Interviewer: What chemical problem does this site pose?

Designer: The target, a KTSC domain-containing protein from an unclassified Mesorhizobium, presents aromatic side chains bordered by small polar residues, exposed backbone and positive charges. A binder has to cover the greasy part while accommodating the polar groups around it. All structures and changes in binding discussed here come from computation, not measurement.

Interviewer: The target sequence is: MPSTSIEKTKYDPTSRILSVWFVASGKRYDFEEVPPETYAALRSAFVKGRYFNDHIRNHFRYRQVPD

The starting design, a 94-residue minibinder, is: NEEEEAGEIDEDGFVSLAFALRMMNIHAKMKLAKYPGDPEFARMVKVHLKVMKKTLKTEKFKSVSELNAWLHDTLSMVLMDFEMSQAVKAKAAQ

Predicted complex (target, then binder):
């Protein structure tokens, strides 16, 4: 199932920062200290919203990146 | 004309577009009730519905259950998007 809520993601394995761009708000969030296996699981998840909410949103520190 | 009398399943055995669009609007209304009258959330939902409508025109769903799960999930992410934005604002005000 394609995700319509996330425009794109970017993961830097060196810094372990996961960047997520949301479609509805147009905002970017950077999640810190995200393991590579968590990013891989997000990419392969069938229900990405549930995975994100259960395993990312409240498990890693995040910041909204200013435009 | 699929929209005049929306059966759940079309001739090809997939959830019909007319029924899917009707379910999309029902799910959106339920989500909007979480923050009634909030103009930012309403705007965000409206933006997202445009993308969902495009997806419903190109994707086929094998069952109403599959459709409802997808509708719930993608609209729950709009709610989460809004709530994350609100949390950032609250922290910045401290």
């Amino acid at each position: 199932m394609p995700s319509t809520s996330i425009e794109k993601t970017k993961y830097d394995p060196t810094s372990r920062i996961l960047s997520v761009w949301f479609v509805a708000s147009g905002k970017r969030y950077d999640f810190e200290e995200v393991p590579p296996e968590t990013y891989a699981a997000l990419r392969s998840a069938f229900v990405k919203g549930r995975y994100f909410n259960d395993h990312i949103r409240n498990h890693f520190r995040y910041r909204q990146v200013p435009d | 004309n699929e929209e005049e009398e929306a059966g759940e399943i079309d001739e090809d055995g997939f959830v019909s577009l007319a029924f899917a669009l009707r379910m999309m609007n029902i799910h959106a209304k339920m989500k909007l009730a979480k923050y009634p009258g909030d103009p930012e959330f309403a705007r965000m939902v409206k933006v997202h519905l445009k993308v969902m409508k495009k997806t419903l025109k190109t994707e086929k769903f094998k069952s109403v259950s599959e459709l409802n799960a997808w509708l719930h999930d993608t609209l729950s992410m709009v709610l989460m998007d809004f709530e994350m934005s609100q949390a950032v604002k609250a922290k910045a005000a401290q």

How do they meet?

Designer: The binder's third helix lies across the target's aromatic patch of F22, Y29, F31, F52 and Y62. Its second helix meets the target's loops around T4 and A24. Each variant is made from the running best and compared with it.

Interviewer: What does M80→W do in the binder's third helix?

Designer: Computed binding goes down. Methionine rests against the target's F52, N53 and R57. Tryptophan leaves N53 and reaches F22, Y29, F31 and Y62, but elsewhere the binder's H48 loses its hold on target T4. The bulky ring may shift the binder, costing more than the aromatic contacts return.

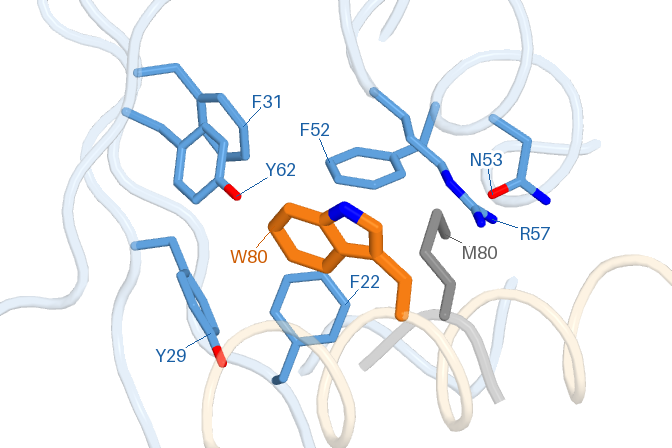
M80→W is shown with target F22, Y29, F31, F52, N53, R57 and Y62, with the old side chain gray, the new one orange and target residues blue. Dashes in these pictures mark polar contacts in a single prediction; a bond that most other predictions lack is treated as absent in the text.

Interviewer: And next door, D81→Y?

Designer: Predicted binding is sharply reduced. The aspartate touches target F22 and hydrogen-bonds to the side chain and backbone of S25. With tyrosine, the binder has no reliable placement, so I can only infer that the ring is too large for this spot.

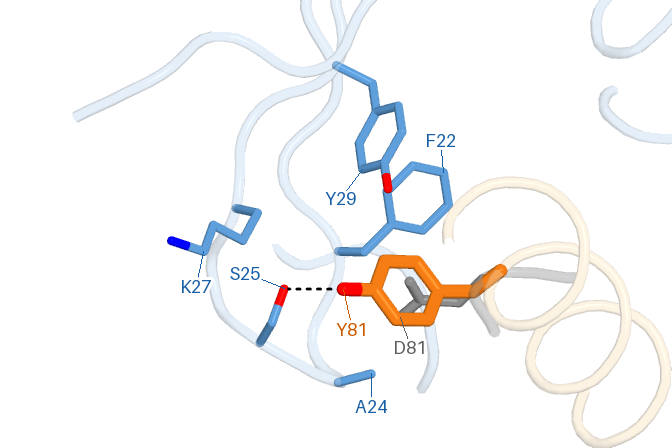
D81→Y is shown beside target F22, A24, S25, K27 and Y29.

Interviewer: What about D73→E/D81→G/A87→G, all in that helix?

Designer: The modelled interface deteriorates badly, and the docking becomes uncertain. D73 normally hydrogen-bonds to the backbone of target G49 and R50, D81 meets F22 and S25, and A87 only grazes Y62. Glutamate may overshoot those backbone groups, and glycines tend to loosen a helix, but the effects cannot be separated.

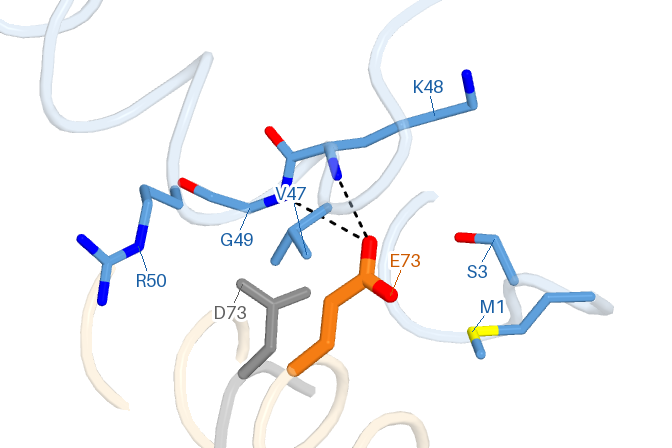
D73→E is shown near target M1, S3, V47, K48, G49 and R50.

Interviewer: How does M84→W fare?

Designer: It lowers computed binding. The flexible methionine nestles among the target's F22, Y29, F31 and Y62. A rigid tryptophan plausibly cannot fit that space, though the variant's arrangement is too uncertain to show a particular clash.

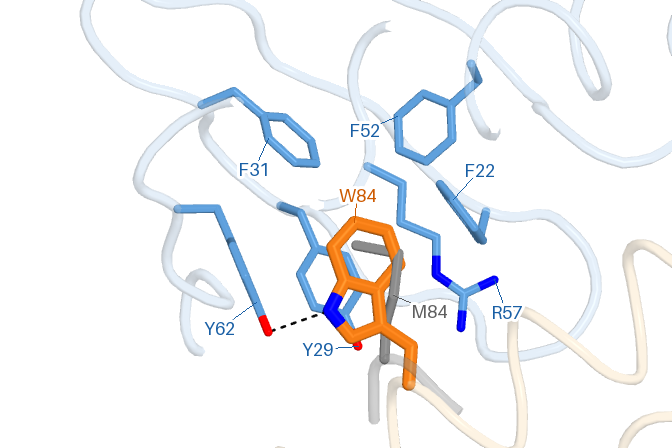
M84→W is shown among target F22, Y29, F31, F52, R57 and Y62.

Interviewer: What happens with E59→T, in a binder loop?

Designer: Predicted binding is essentially unchanged. Glutamate touches target P2, while threonine makes no lasting contact, suggesting that this peripheral touch contributes little.

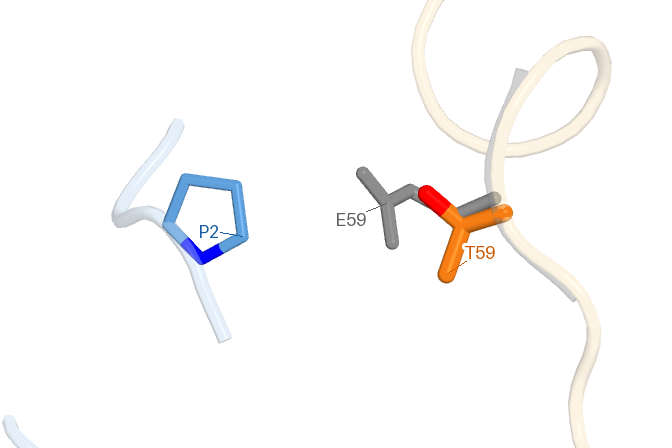
E59→T is shown beside target P2.

Interviewer: Back in the third helix, what about S85→D?

Designer: The modelled interface improves, and this variant becomes the running best. Serine offers only a backbone hydrogen bond to target Y29. Aspartate keeps it, adds a salt bridge with K27 and hydrogen-bonds to Q64. A short, negative side chain appears to suit this polar edge with its lysine.

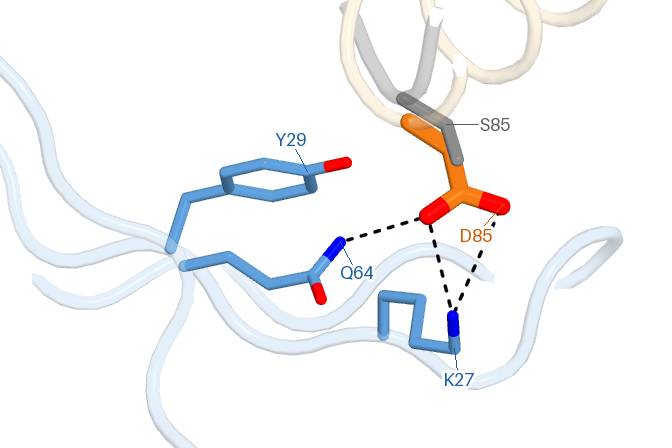
S85→D is shown with target K27, Y29 and Q64.

Interviewer: And S65→E, early in the same helix?

Designer: Computed binding stays about level. Neither residue has a steady contact with the target, so the added charge has no evident partner.

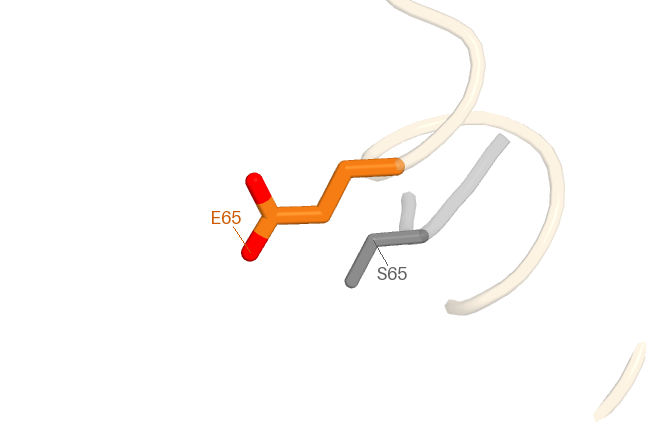
S65→E is shown, with no target residue close enough to draw.

Interviewer: What does H48→Q do in the second helix?

Designer: Predicted binding is improved, so the change joins D85 in the running best. Histidine hydrogen-bonds to target T4 and S5. Glutamine keeps the bond to the T4 backbone and still rests against S5. Meanwhile, binder V78 gains contact with target A24, and binder T74 loses hydrogen bonds to T4 and S5. A flexible amide may let the helices settle better, even though hydrogen bonds are given up.

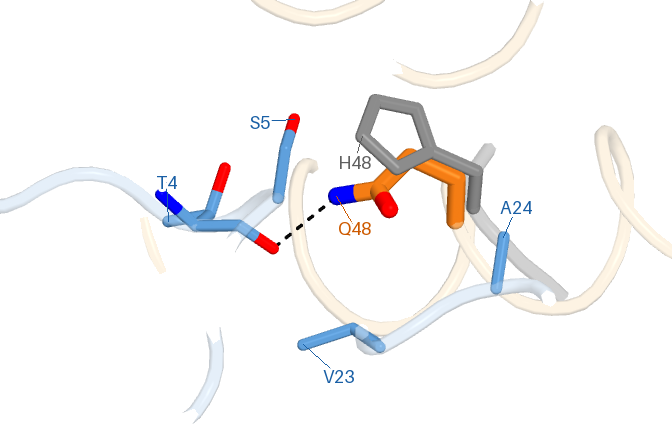
H48→Q is shown with target T4, S5, V23 and A24.

Interviewer: How about R22→N, in the binder's first helix?

Designer: The modelled interface is much the same. Both side chains lie away from the target, consistent with the lost charge mattering little.

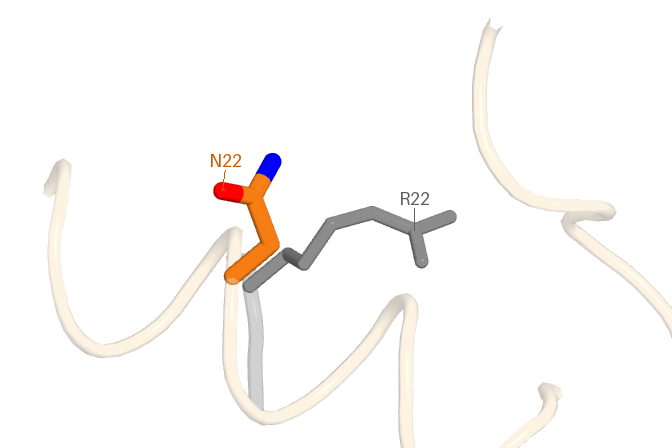
R22→N is shown, with no target residue near enough to appear.

Interviewer: What comes of E83→Q in the third helix?

Designer: Computed binding hardly moves. The salt bridge with target R57 becomes a hydrogen bond, and binder W70 picks up a bond to the backbone of target P2. A neutral polar partner seems sufficient for R57, and the running best retains glutamate.

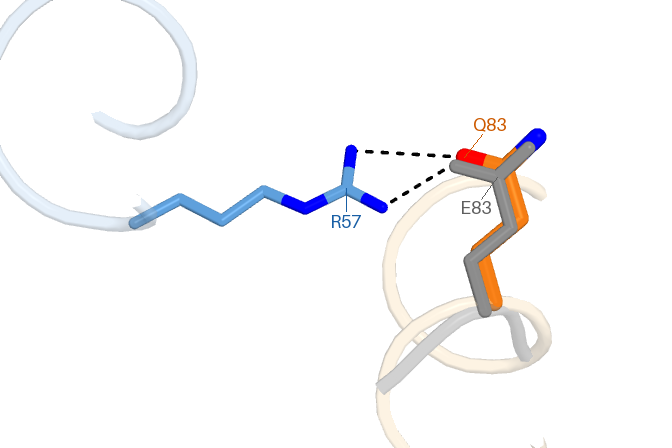
E83→Q is shown beside target R57.

Interviewer: And A69→I/M80→I/D81→A, together in that helix?

Designer: Computed binding goes up, and all three changes are carried forward. Position 69 only brushes target V47, before and after. I80 keeps F52, N53 and R57 but loses the contact methionine has with F22 in the preceding design. A81 still touches F22 while giving up the hydrogen bonds to S25. Binder M84 gains target F52 and a backbone bond to Y29, and Q48 reaches V23, although D85 loses its bond to Q64.

Compact nonpolar residues may seat the helix better, and alanine avoids burying a charge beside F22, but no single change can take the credit. The bonds to S25 are dispensable here, so their loss alone is unlikely to explain the tyrosine and glycine variants.

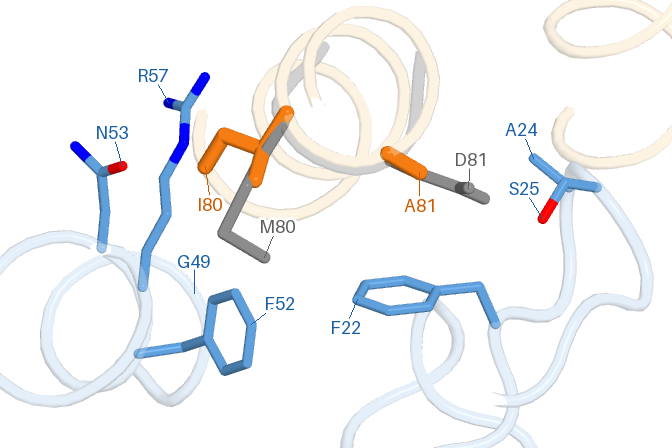
M80→I/D81→A is shown with target F22, A24, S25, G49, F52, N53 and R57.

Interviewer: What about D12→N/R43→K/E83→Q?

Designer: There is no appreciable shift in predicted binding. Loop position 12 stays clear of the target. In the second helix, lysine gives up arginine's faint contact with target A24 and S25, and Q83 again trades the R57 salt bridge for a hydrogen bond.

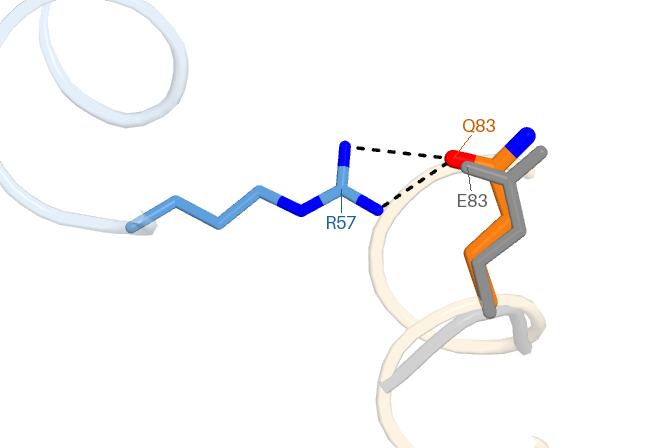
E83→Q is shown with target R57.

Interviewer: How does R43→Y/D73→N/M84→L turn out?

Designer: Predicted binding is greatly reduced. Y43 has no stable target contact. N73 still touches V47 but loses G49 and the hydrogen bonds to the G49 and R50 backbone. L84 keeps most of the aromatic patch but loses F31 and the backbone bond to Y29.

Exposed backbone NH groups in a helix often favor a carboxylate, and branched leucine lacks methionine's reach. Either could explain the drop, but neither change is isolated.

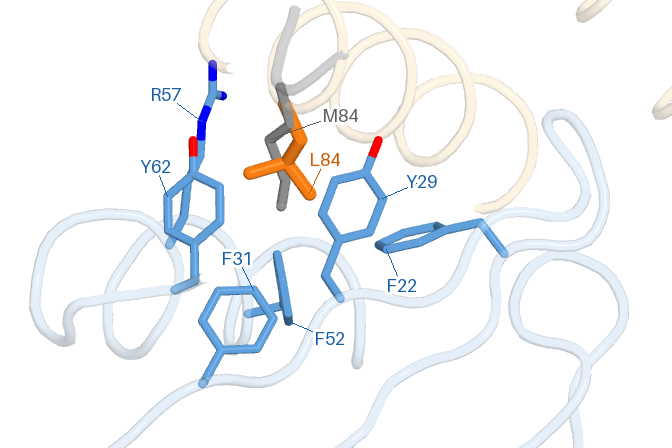
M84→L is shown among target F22, Y29, F31, F52, R57 and Y62.

Interviewer: And E83→Q alone, on the current running best?

Designer: The modelled interface holds steady. Glutamine once more hydrogen-bonds to target R57 in place of the salt bridge, perhaps because an ion pair near water offers little advantage.

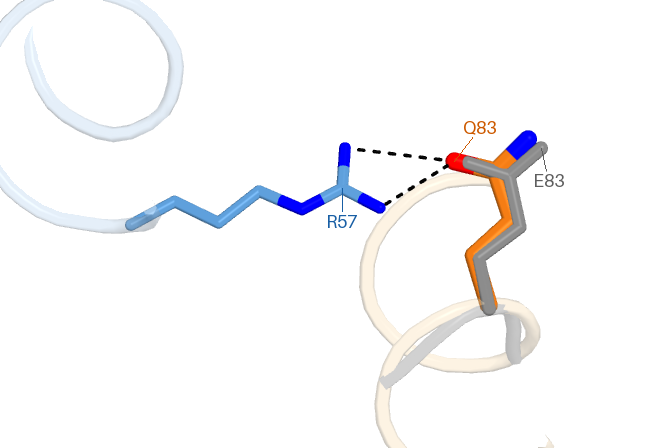
E83→Q is shown next to target R57.

Interviewer: What does the charge reversal E66→K do in the third helix?

Designer: It leaves computed binding about where it is. Neither side chain engages the target consistently, which probably explains the tolerance.

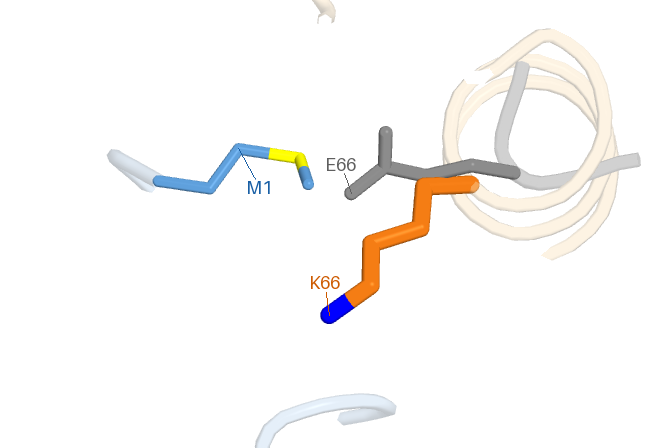
E66→K is shown near target M1.

Interviewer: And R43→K/Q48→N/I80→M?

Designer: The modelled interface deteriorates. K43 again loses a marginal contact. The shorter N48 keeps the T4 backbone bond and adds one to the A24 backbone, but leaves target S5. M80 regains F22, while binder M77 loses F22, M84 loses F52 and V51 loses V23. Since K43 also appears in a neutral variant, suspicion falls on positions 48 and 80, whose new contacts may come at their neighbors' expense.

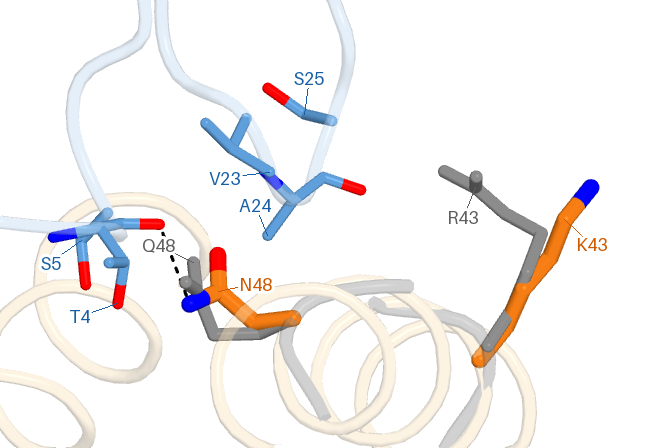
Q48→N/R43→K is shown with target T4, S5, V23, A24 and S25.

Interviewer: Which design comes out best overall?

Designer: The one carrying H48→Q/A69→I/M80→I/D81→A/S85→D. Its predicted binding is greatly improved over the start, and its interface is modelled with confidence, though whether it really binds is unknown.

Its sequence is: NEEEEAGEIDEDGFVSLAFALRMMNIHAKMKLAKYPGDPEFARMVKVQLKVMKKTLKTEKFKSVSELNIWLHDTLSMVLIAFEMDQAVKAKAAQ

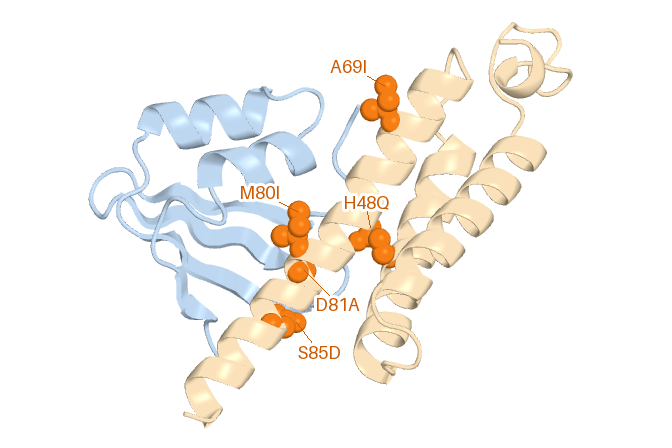
The whole final complex is shown with the target pale blue, the binder pale orange and the side chains that differ from the start as orange spheres.

Interviewer: So what does this target want from a binder?

Designer: The predictions favor a helix that fits closely over the aromatic patch. Binder M84 lies among the target's F22, Y29, F31, F52 and Y62, supported by M77. Compact I80 and small A81 are favored as part of a combined change.

Around that core, they favor aspartate at binder position 85 for target K27 and Y29, and glutamine at 48 for the T4 backbone. Aspartate at 73 is worth keeping for the G49 and R50 backbone, although the evidence comes only from combined changes. Position 83 can offer R57 either glutamate or glutamine. Binder M44, V47, V51, T55, W70 and V78 cover the target's loops, and V88 meets Y29 and Q64, but their alternatives are untested.

The predictions argue against large aromatic rings at binder positions 80, 81 and 84, and suggest caution with glycines in that helix or leucine at 84. Changing charges away from the interface does little. An added contact appears useful only when the surrounding interface still fits.